Reshaping a minibinder against a Eubacterium SufE protein

The target is a SufE family protein from Eubacterium, and the sequence shown may be one domain of it.

Target sequence: MDTIAEKQTELIELYNGLDDSIMQYEFLLQLAGEVPVPEAAEKSEDTKIHNCQTDSWFIMKQAEGRFYLNVDSDALLIRGVLSIFAYLLDGRTLDEILDTPIDFMEKTTVREQLSISRFSVLSELPDMIYQFCKNQKNHK

Starting binder, 92 residues: NIIDEIRDLLKKLEKKFPGDFLVRILIKAAERRLRKVEAAIDENGDDDEFEELLETIFETLEELMNGDPDNKTVKKKLMKILKALREFRKKR

Predicted complex (target, then binder):
């Protein structure tokens, strides 16, 4: 089974290898279609991504030392970008996540698909994930 | 026709890798690009270079289906197919 780092490297190379912004846009829309829709009850103010003009949700849970992530957005493009986090991290141990830099936003041309404000908001998500995992380990 | 055969091979390849959604996404991207190429043939006619492109794609997919490739090999070959389909149109 591939590590987070291996899956992230593969995804970065795949995305950048498309080398056509229209194909990259289409890739993100396809990825958005692969994500399970969370239950309506899980889309609350507590799971909402703040400072995002389009309603978007980042639903983090921990069970038995494993991280679980469900995502949604009213904008398909944002849901596509959020799905990358789920693809890489859902079901992973807290320790693996804490040991692995999540940097695909910086290493791909995904930023070219997003407004400055959207990119800024979504770029903060790795730190948010790290703090969640760290908190889950410390509050046992 | 050869385009329909390519579509059938892409569908069969997708079924061989049900747990790898990157393969699924790459196959959907290839099918989408193939439809654009097909529309270009209908509008402008085909030529020898187009036929050679489609034959190369068909042979690549047939080799994948007849072998036992790993996910990494399949993804690399699908990326090459996508690039070839894109570059063919740019030269036109």

The target's site is mostly helical. It includes nonpolar Leu14, Leu18, Met23, Phe27 and Leu31, along with Gly17, Gln30 and Tyr87. Its acidic groups are Glu10, Glu26, Glu34 and the loop residues Asp19 and Asp20. The binder faces it with helices 2 and 4.

Each round makes substitutions in the parent, meaning the best binder so far. All structures and outcomes come from computation, with nothing measured in the laboratory.

The first round makes Lys75Ile, and predicted binding worsens. In the parent, this helix 4 lysine lies against the target's Glu10 and forms a salt bridge with it. Isoleucine cannot pair with a carboxylate, a plausible reason for the loss, though the variant has no reliable pose to inspect. Lys75 stays.

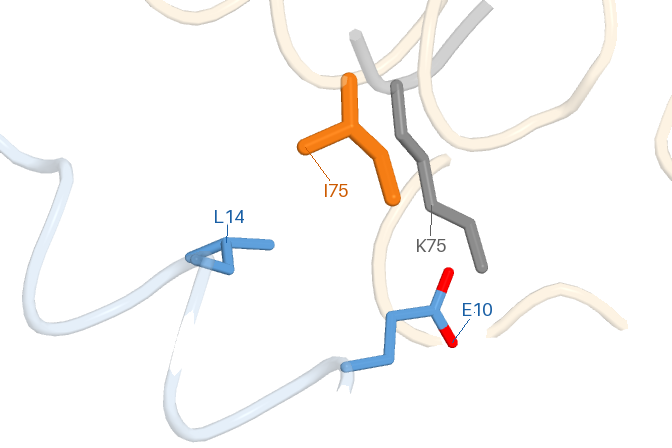
Lys75Ile near target Glu10 and Leu14, with the old side chain gray, the new one orange and target residues blue. These views use one predicted model apiece and draw its polar contacts as dashes; the description keeps to bonds found in a majority of the models.

With Lys28Met+Leu82Met, predicted affinity falls below the parent's. Lys28 on helix 2 only grazes the target's Gln30, while Leu82 on helix 4 rests on its Met23. The variant cannot be placed with confidence, and neither methionine can be blamed separately. Both are dropped.

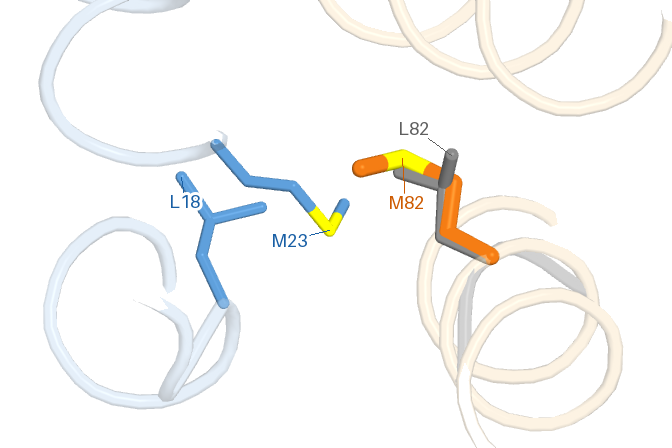
Leu82Met, laid onto the parent's pose, near target Leu18 and Met23.

The Ala29Val variant is predicted to perform far better than the parent. Alanine at this helix 2 position makes no steady contact, whereas valine reaches the target's Phe27. Its neighbors adjust: binder Leu26 gains Phe27, Lys28 gains Glu34, and Leu22 trades Phe27 for Glu10. The two added methyl groups probably fill a gap beside the aromatic ring. This variant becomes the parent.

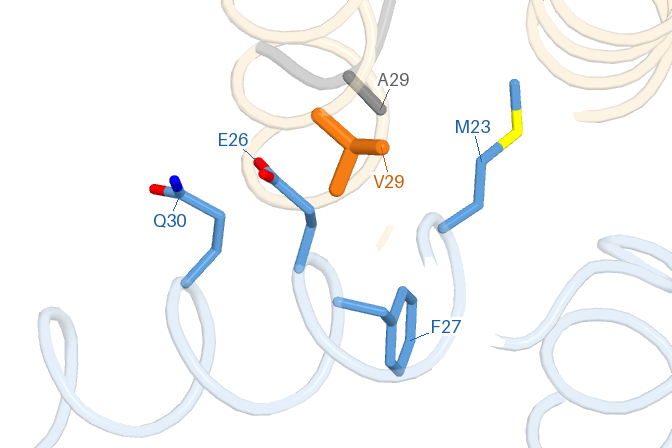
Ala29Val among target Met23, Glu26, Phe27 and Gln30.

In the presence of Gly67Val, modelled binding appears greatly diminished. Gly67 sits in a binder loop without steady target contact, and the variant's pose is uncertain, so contacts offer no explanation. Glycine allows backbone angles that valine resists, which may matter to the fold here. The glycine is kept.

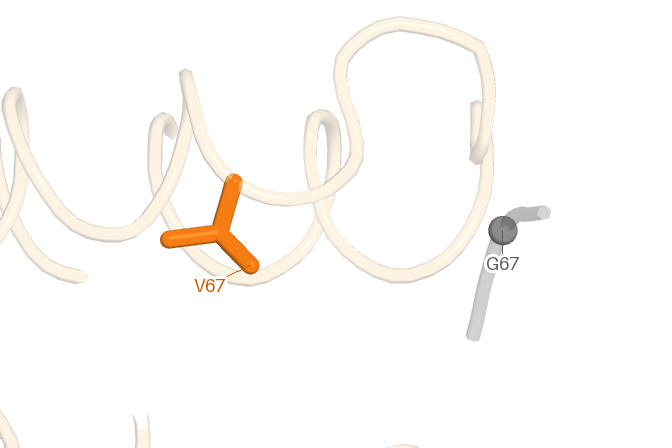
Gly67Val, laid onto the parent's pose, with no target residue close enough to draw.

Upon Arg32Val, the complex is predicted to form more readily. The helix 2 arginine both touches the target's Glu26 and forms a salt bridge with it, while valine keeps only the packing. The contacts do not explain the gain, although an exposed ion pair may repay little of the cost of immobilizing a long side chain. Val32 is carried forward.

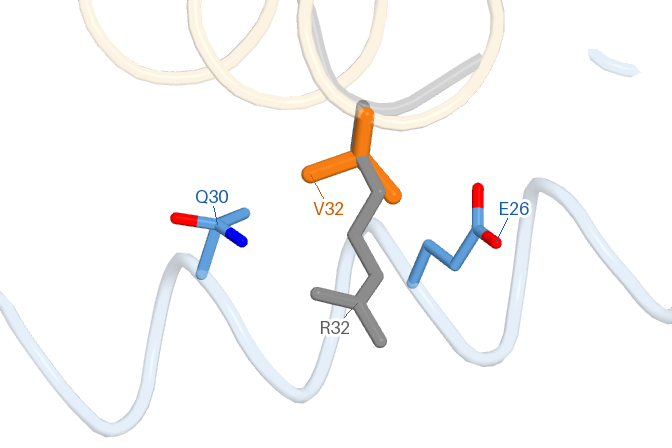
Arg32Val beside target Glu26 and Gln30.

Next comes Ile25Val+Lys28Gln, for which predicted binding worsens. Ile25 on helix 2 spans the target's Phe27, Gln30, Leu31 and Glu34, and the shorter valine misses Glu34. In this parent, Lys28 touches Gln30 and forms a salt bridge with Glu34, but neutral glutamine retains only Gln30. Losing both links to Glu34 may account for the decline, and the parent stands.

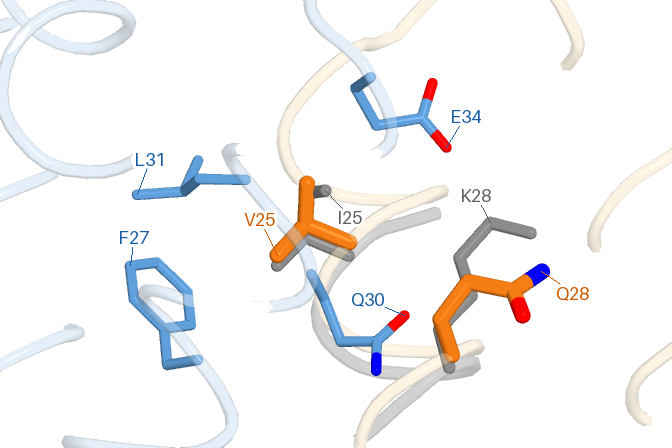
Ile25Val+Lys28Gln facing target Phe27, Gln30, Leu31 and Glu34.

For Val32Leu+Met79Tyr, computed affinity drops far below the parent's. Leucine at binder position 32 contacts the target's Gln30 instead of Glu26. On helix 4, Met79 lies across the target's Leu14, Gly17 and Leu18, whereas tyrosine gives up Leu14 and adds a hydrogen bond to the Gly17 backbone.

Elsewhere, binder Arg33 and Lys36 gain salt bridges to Asp20 and Glu26, but Leu26 loses Phe27 and Arg86 loses its hydrogen bond to the Leu18 backbone. The new polar contacts apparently cannot offset the disturbed fit. Neither substitution is isolated, and neither is kept.

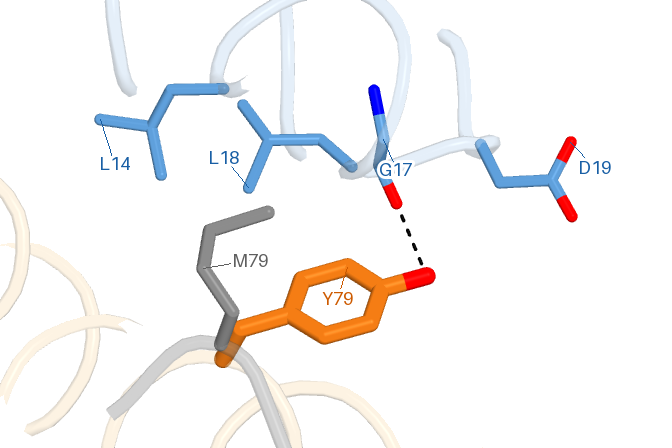
Met79Tyr near target Leu14, Gly17, Leu18 and Asp19.

The Leu26Val variant is expected to bind less well than the parent. Leu26 on helix 2 leans on the target's Phe27, while valine touches Leu14 instead, and binder Leu22 picks up Leu11. Leucine's extra length seems necessary to reach the aromatic ring from here, so it remains.

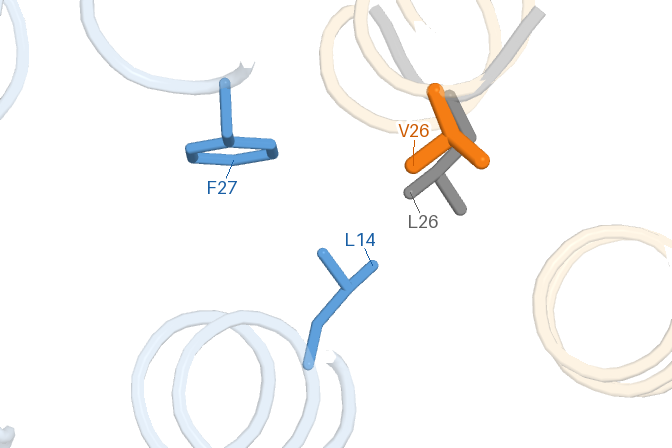
Leu26Val with target Leu14 and Phe27.

With Phe21Val+Ile25Val, modelled binding appears enhanced. Phe21 on helix 2 covers the target's Leu31, Glu34 and Tyr87, and valine keeps the last two. Val25 again holds Phe27, Gln30 and Leu31 while giving up Glu34. Lost contacts do not explain a gain, but two smaller side chains a turn apart might let the helix settle more comfortably. Val25 has now appeared in pairs with opposite outcomes, so the credit belongs to this combination, which becomes the parent.

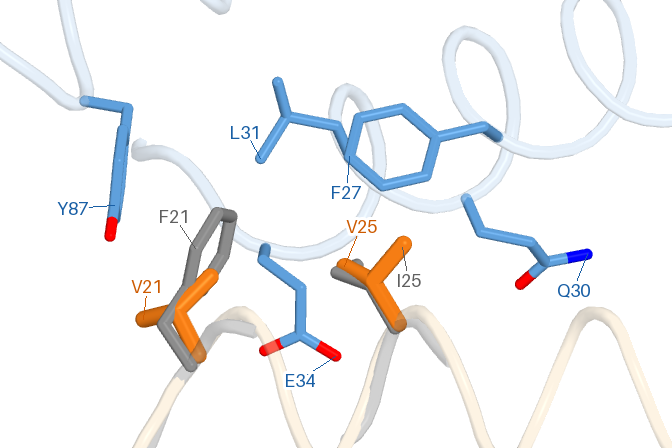
Phe21Val+Ile25Val facing target Phe27, Gln30, Leu31, Glu34 and Tyr87.

After Arg86Trp, the complex is predicted to form less readily. Arg86 on helix 4 donates a hydrogen bond to the backbone of the target's Leu18 and lies along Asp19, Asp20 and Met23. Tryptophan still touches Asp20 and Met23 but loses the hydrogen bond and Asp19. A flexible, positive donor probably suits this acidic loop better than a bulky ring, and arginine is retained.

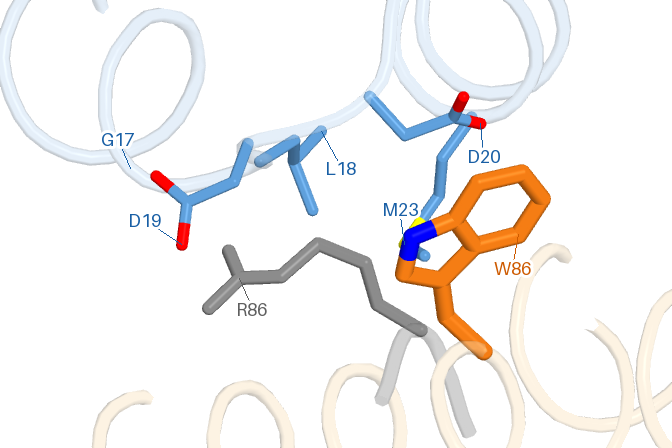
Arg86Trp beside target Gly17, Leu18, Asp19, Asp20 and Met23.

The following round tests Lys28Gln+Thr56Asn, and predicted binding holds. Lysine and glutamine both touch the target's Gln30, while position 56 on binder helix 3 has no steady contact either way. Lys28 no longer pairs with Glu34 in this parent, which may explain why glutamine is tolerated now. With no gain, the parent is unchanged.

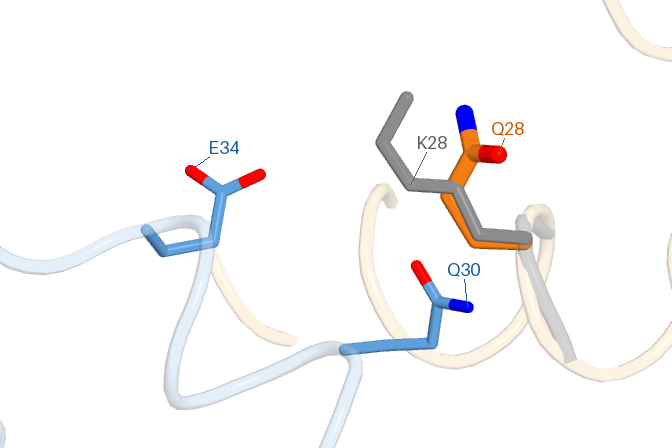
Lys28Gln near target Gln30 and Glu34.

Gly67Val is tried again in the current parent, and predicted affinity falls sharply. As before, the loop glycine has no steady target contact and the variant yields no dependable pose. The same result in two backgrounds supports a structural role for Gly67, which stays.

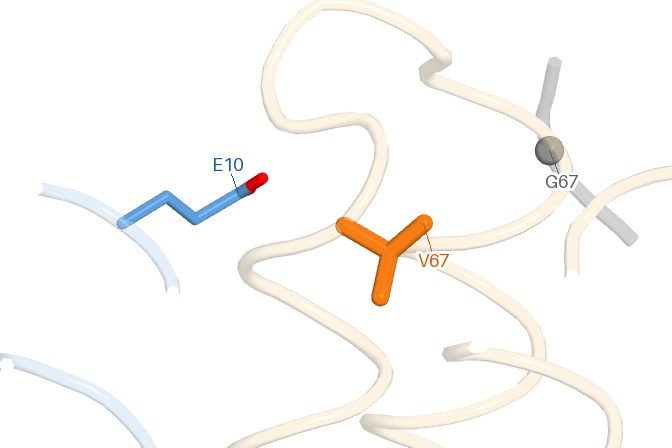
Gly67Val, laid onto the parent's pose, with target Glu10.

The Val25Lys variant is predicted to perform far worse than the parent. Val25 nestles against the target's Phe27, Gln30 and Leu31, and with lysine there the binder finds no convincing placement. Burying a long, charged side chain against this largely nonpolar patch is probably costly. Valine is kept.

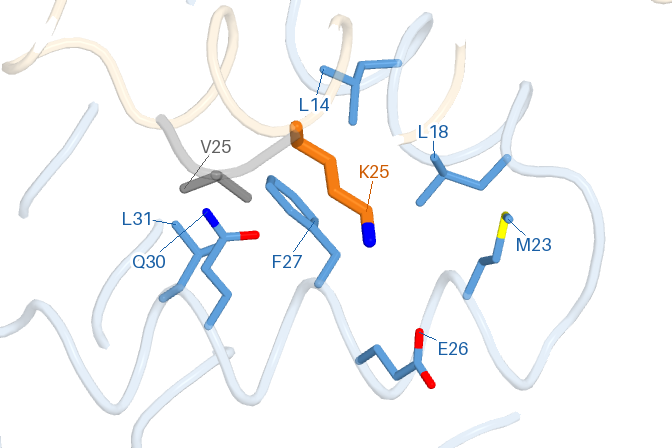
Val25Lys amid target Leu14, Leu18, Met23, Glu26, Phe27, Gln30 and Leu31.

In the presence of Met79Gly, computed binding appears much weaker. Methionine's contacts with the target's Leu14, Gly17 and Leu18 all disappear. Binder Arg86 also loses its hydrogen bond to Leu18, although Leu22 regains Phe27. Glycine likely leaves a hole and may loosen helix 4 as well. This single substitution shows the value of Met79, which remains.

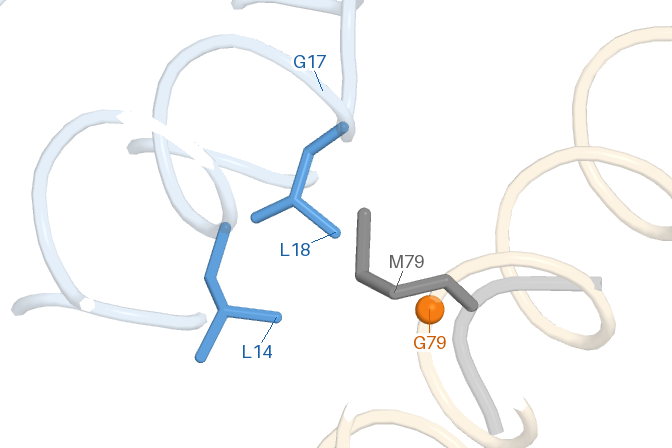
Met79Gly opposite target Leu14, Gly17 and Leu18.

Upon Leu82Met+Arg89Tyr, the complex is expected to form less readily. Leu82 now contacts the target's Leu18 and Met23, whereas methionine only brushes Leu18. Arg89, further along helix 4, forms a salt bridge with Asp20, but tyrosine makes no lasting contact. Binder Arg86 again loses its backbone hydrogen bond, while Leu22 gains Phe27 and Lys75 gains Leu14. Either substitution could weaken the hold around the target's loop, and both are discarded.

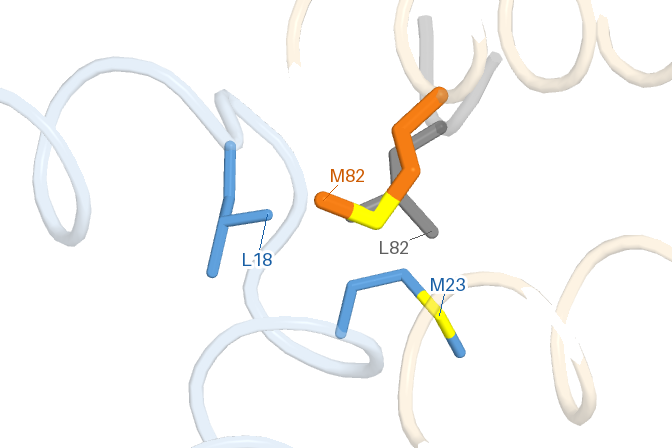
Leu82Met near target Leu18 and Met23.

With Leu26Thr+Lys28Met, predicted binding worsens greatly. In the parent, Leu26 bridges the target's Leu14 and Phe27, and Lys28 touches Gln30. The variant has no trustworthy pose. A short, polar threonine would be a poor fit for that nonpolar surface, in line with the Leu26Val result, but Lys28Met has also appeared in another unfavorable pair and may contribute. The parent is retained.

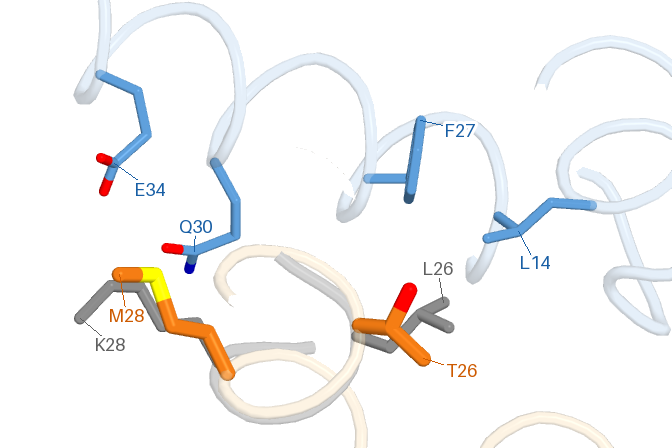
Leu26Thr+Lys28Met near target Leu14, Phe27, Gln30 and Glu34.

The best design overall carries Phe21Val+Ile25Val+Ala29Val+Arg32Val, all on helix 2. It is predicted to bind far better than the starting design, with a confidently modelled interface.

Final binder: NIIDEIRDLLKKLEKKFPGDVLVRVLIKVAEVRLRKVEAAIDENGDDDEFEELLETIFETLEELMNGDPDNKTVKKKLMKILKALREFRKKR

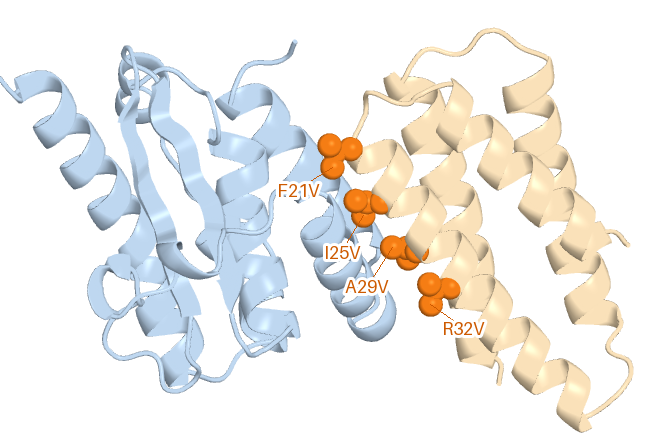
The whole final complex, with the target pale blue, the binder pale orange and side chains that differ from the start as orange spheres.

For this target, the predictions favor a closely fitted nonpolar center. On binder helix 2, that means compact valines at 21, 25, 29 and 32, with the clearest gain from Val29 against the target's Phe27. Longer nonpolar side chains suit the positions that must reach further: Leu26 toward Leu14 and Phe27, Met79 across Leu14, Gly17 and Leu18, and probably Leu82 against Leu18 and Met23. Binder Leu22, never varied, adds packing against Glu10, Leu14 and Tyr87.

Around that center, the models favor positive residues at selected places: Lys75 for the target's Glu10, Arg86 for the Leu18 backbone and acidic loop, and probably Arg89 for Asp20. The untested Arg24 pairs with Glu34. Not every salt bridge is worth keeping, as Arg32Val shows. The predictions argue against a lysine at binder position 25, shorter side chains at 26 or 79, aromatic replacements for the helix 4 arginines, and valine in place of the loop's Gly67.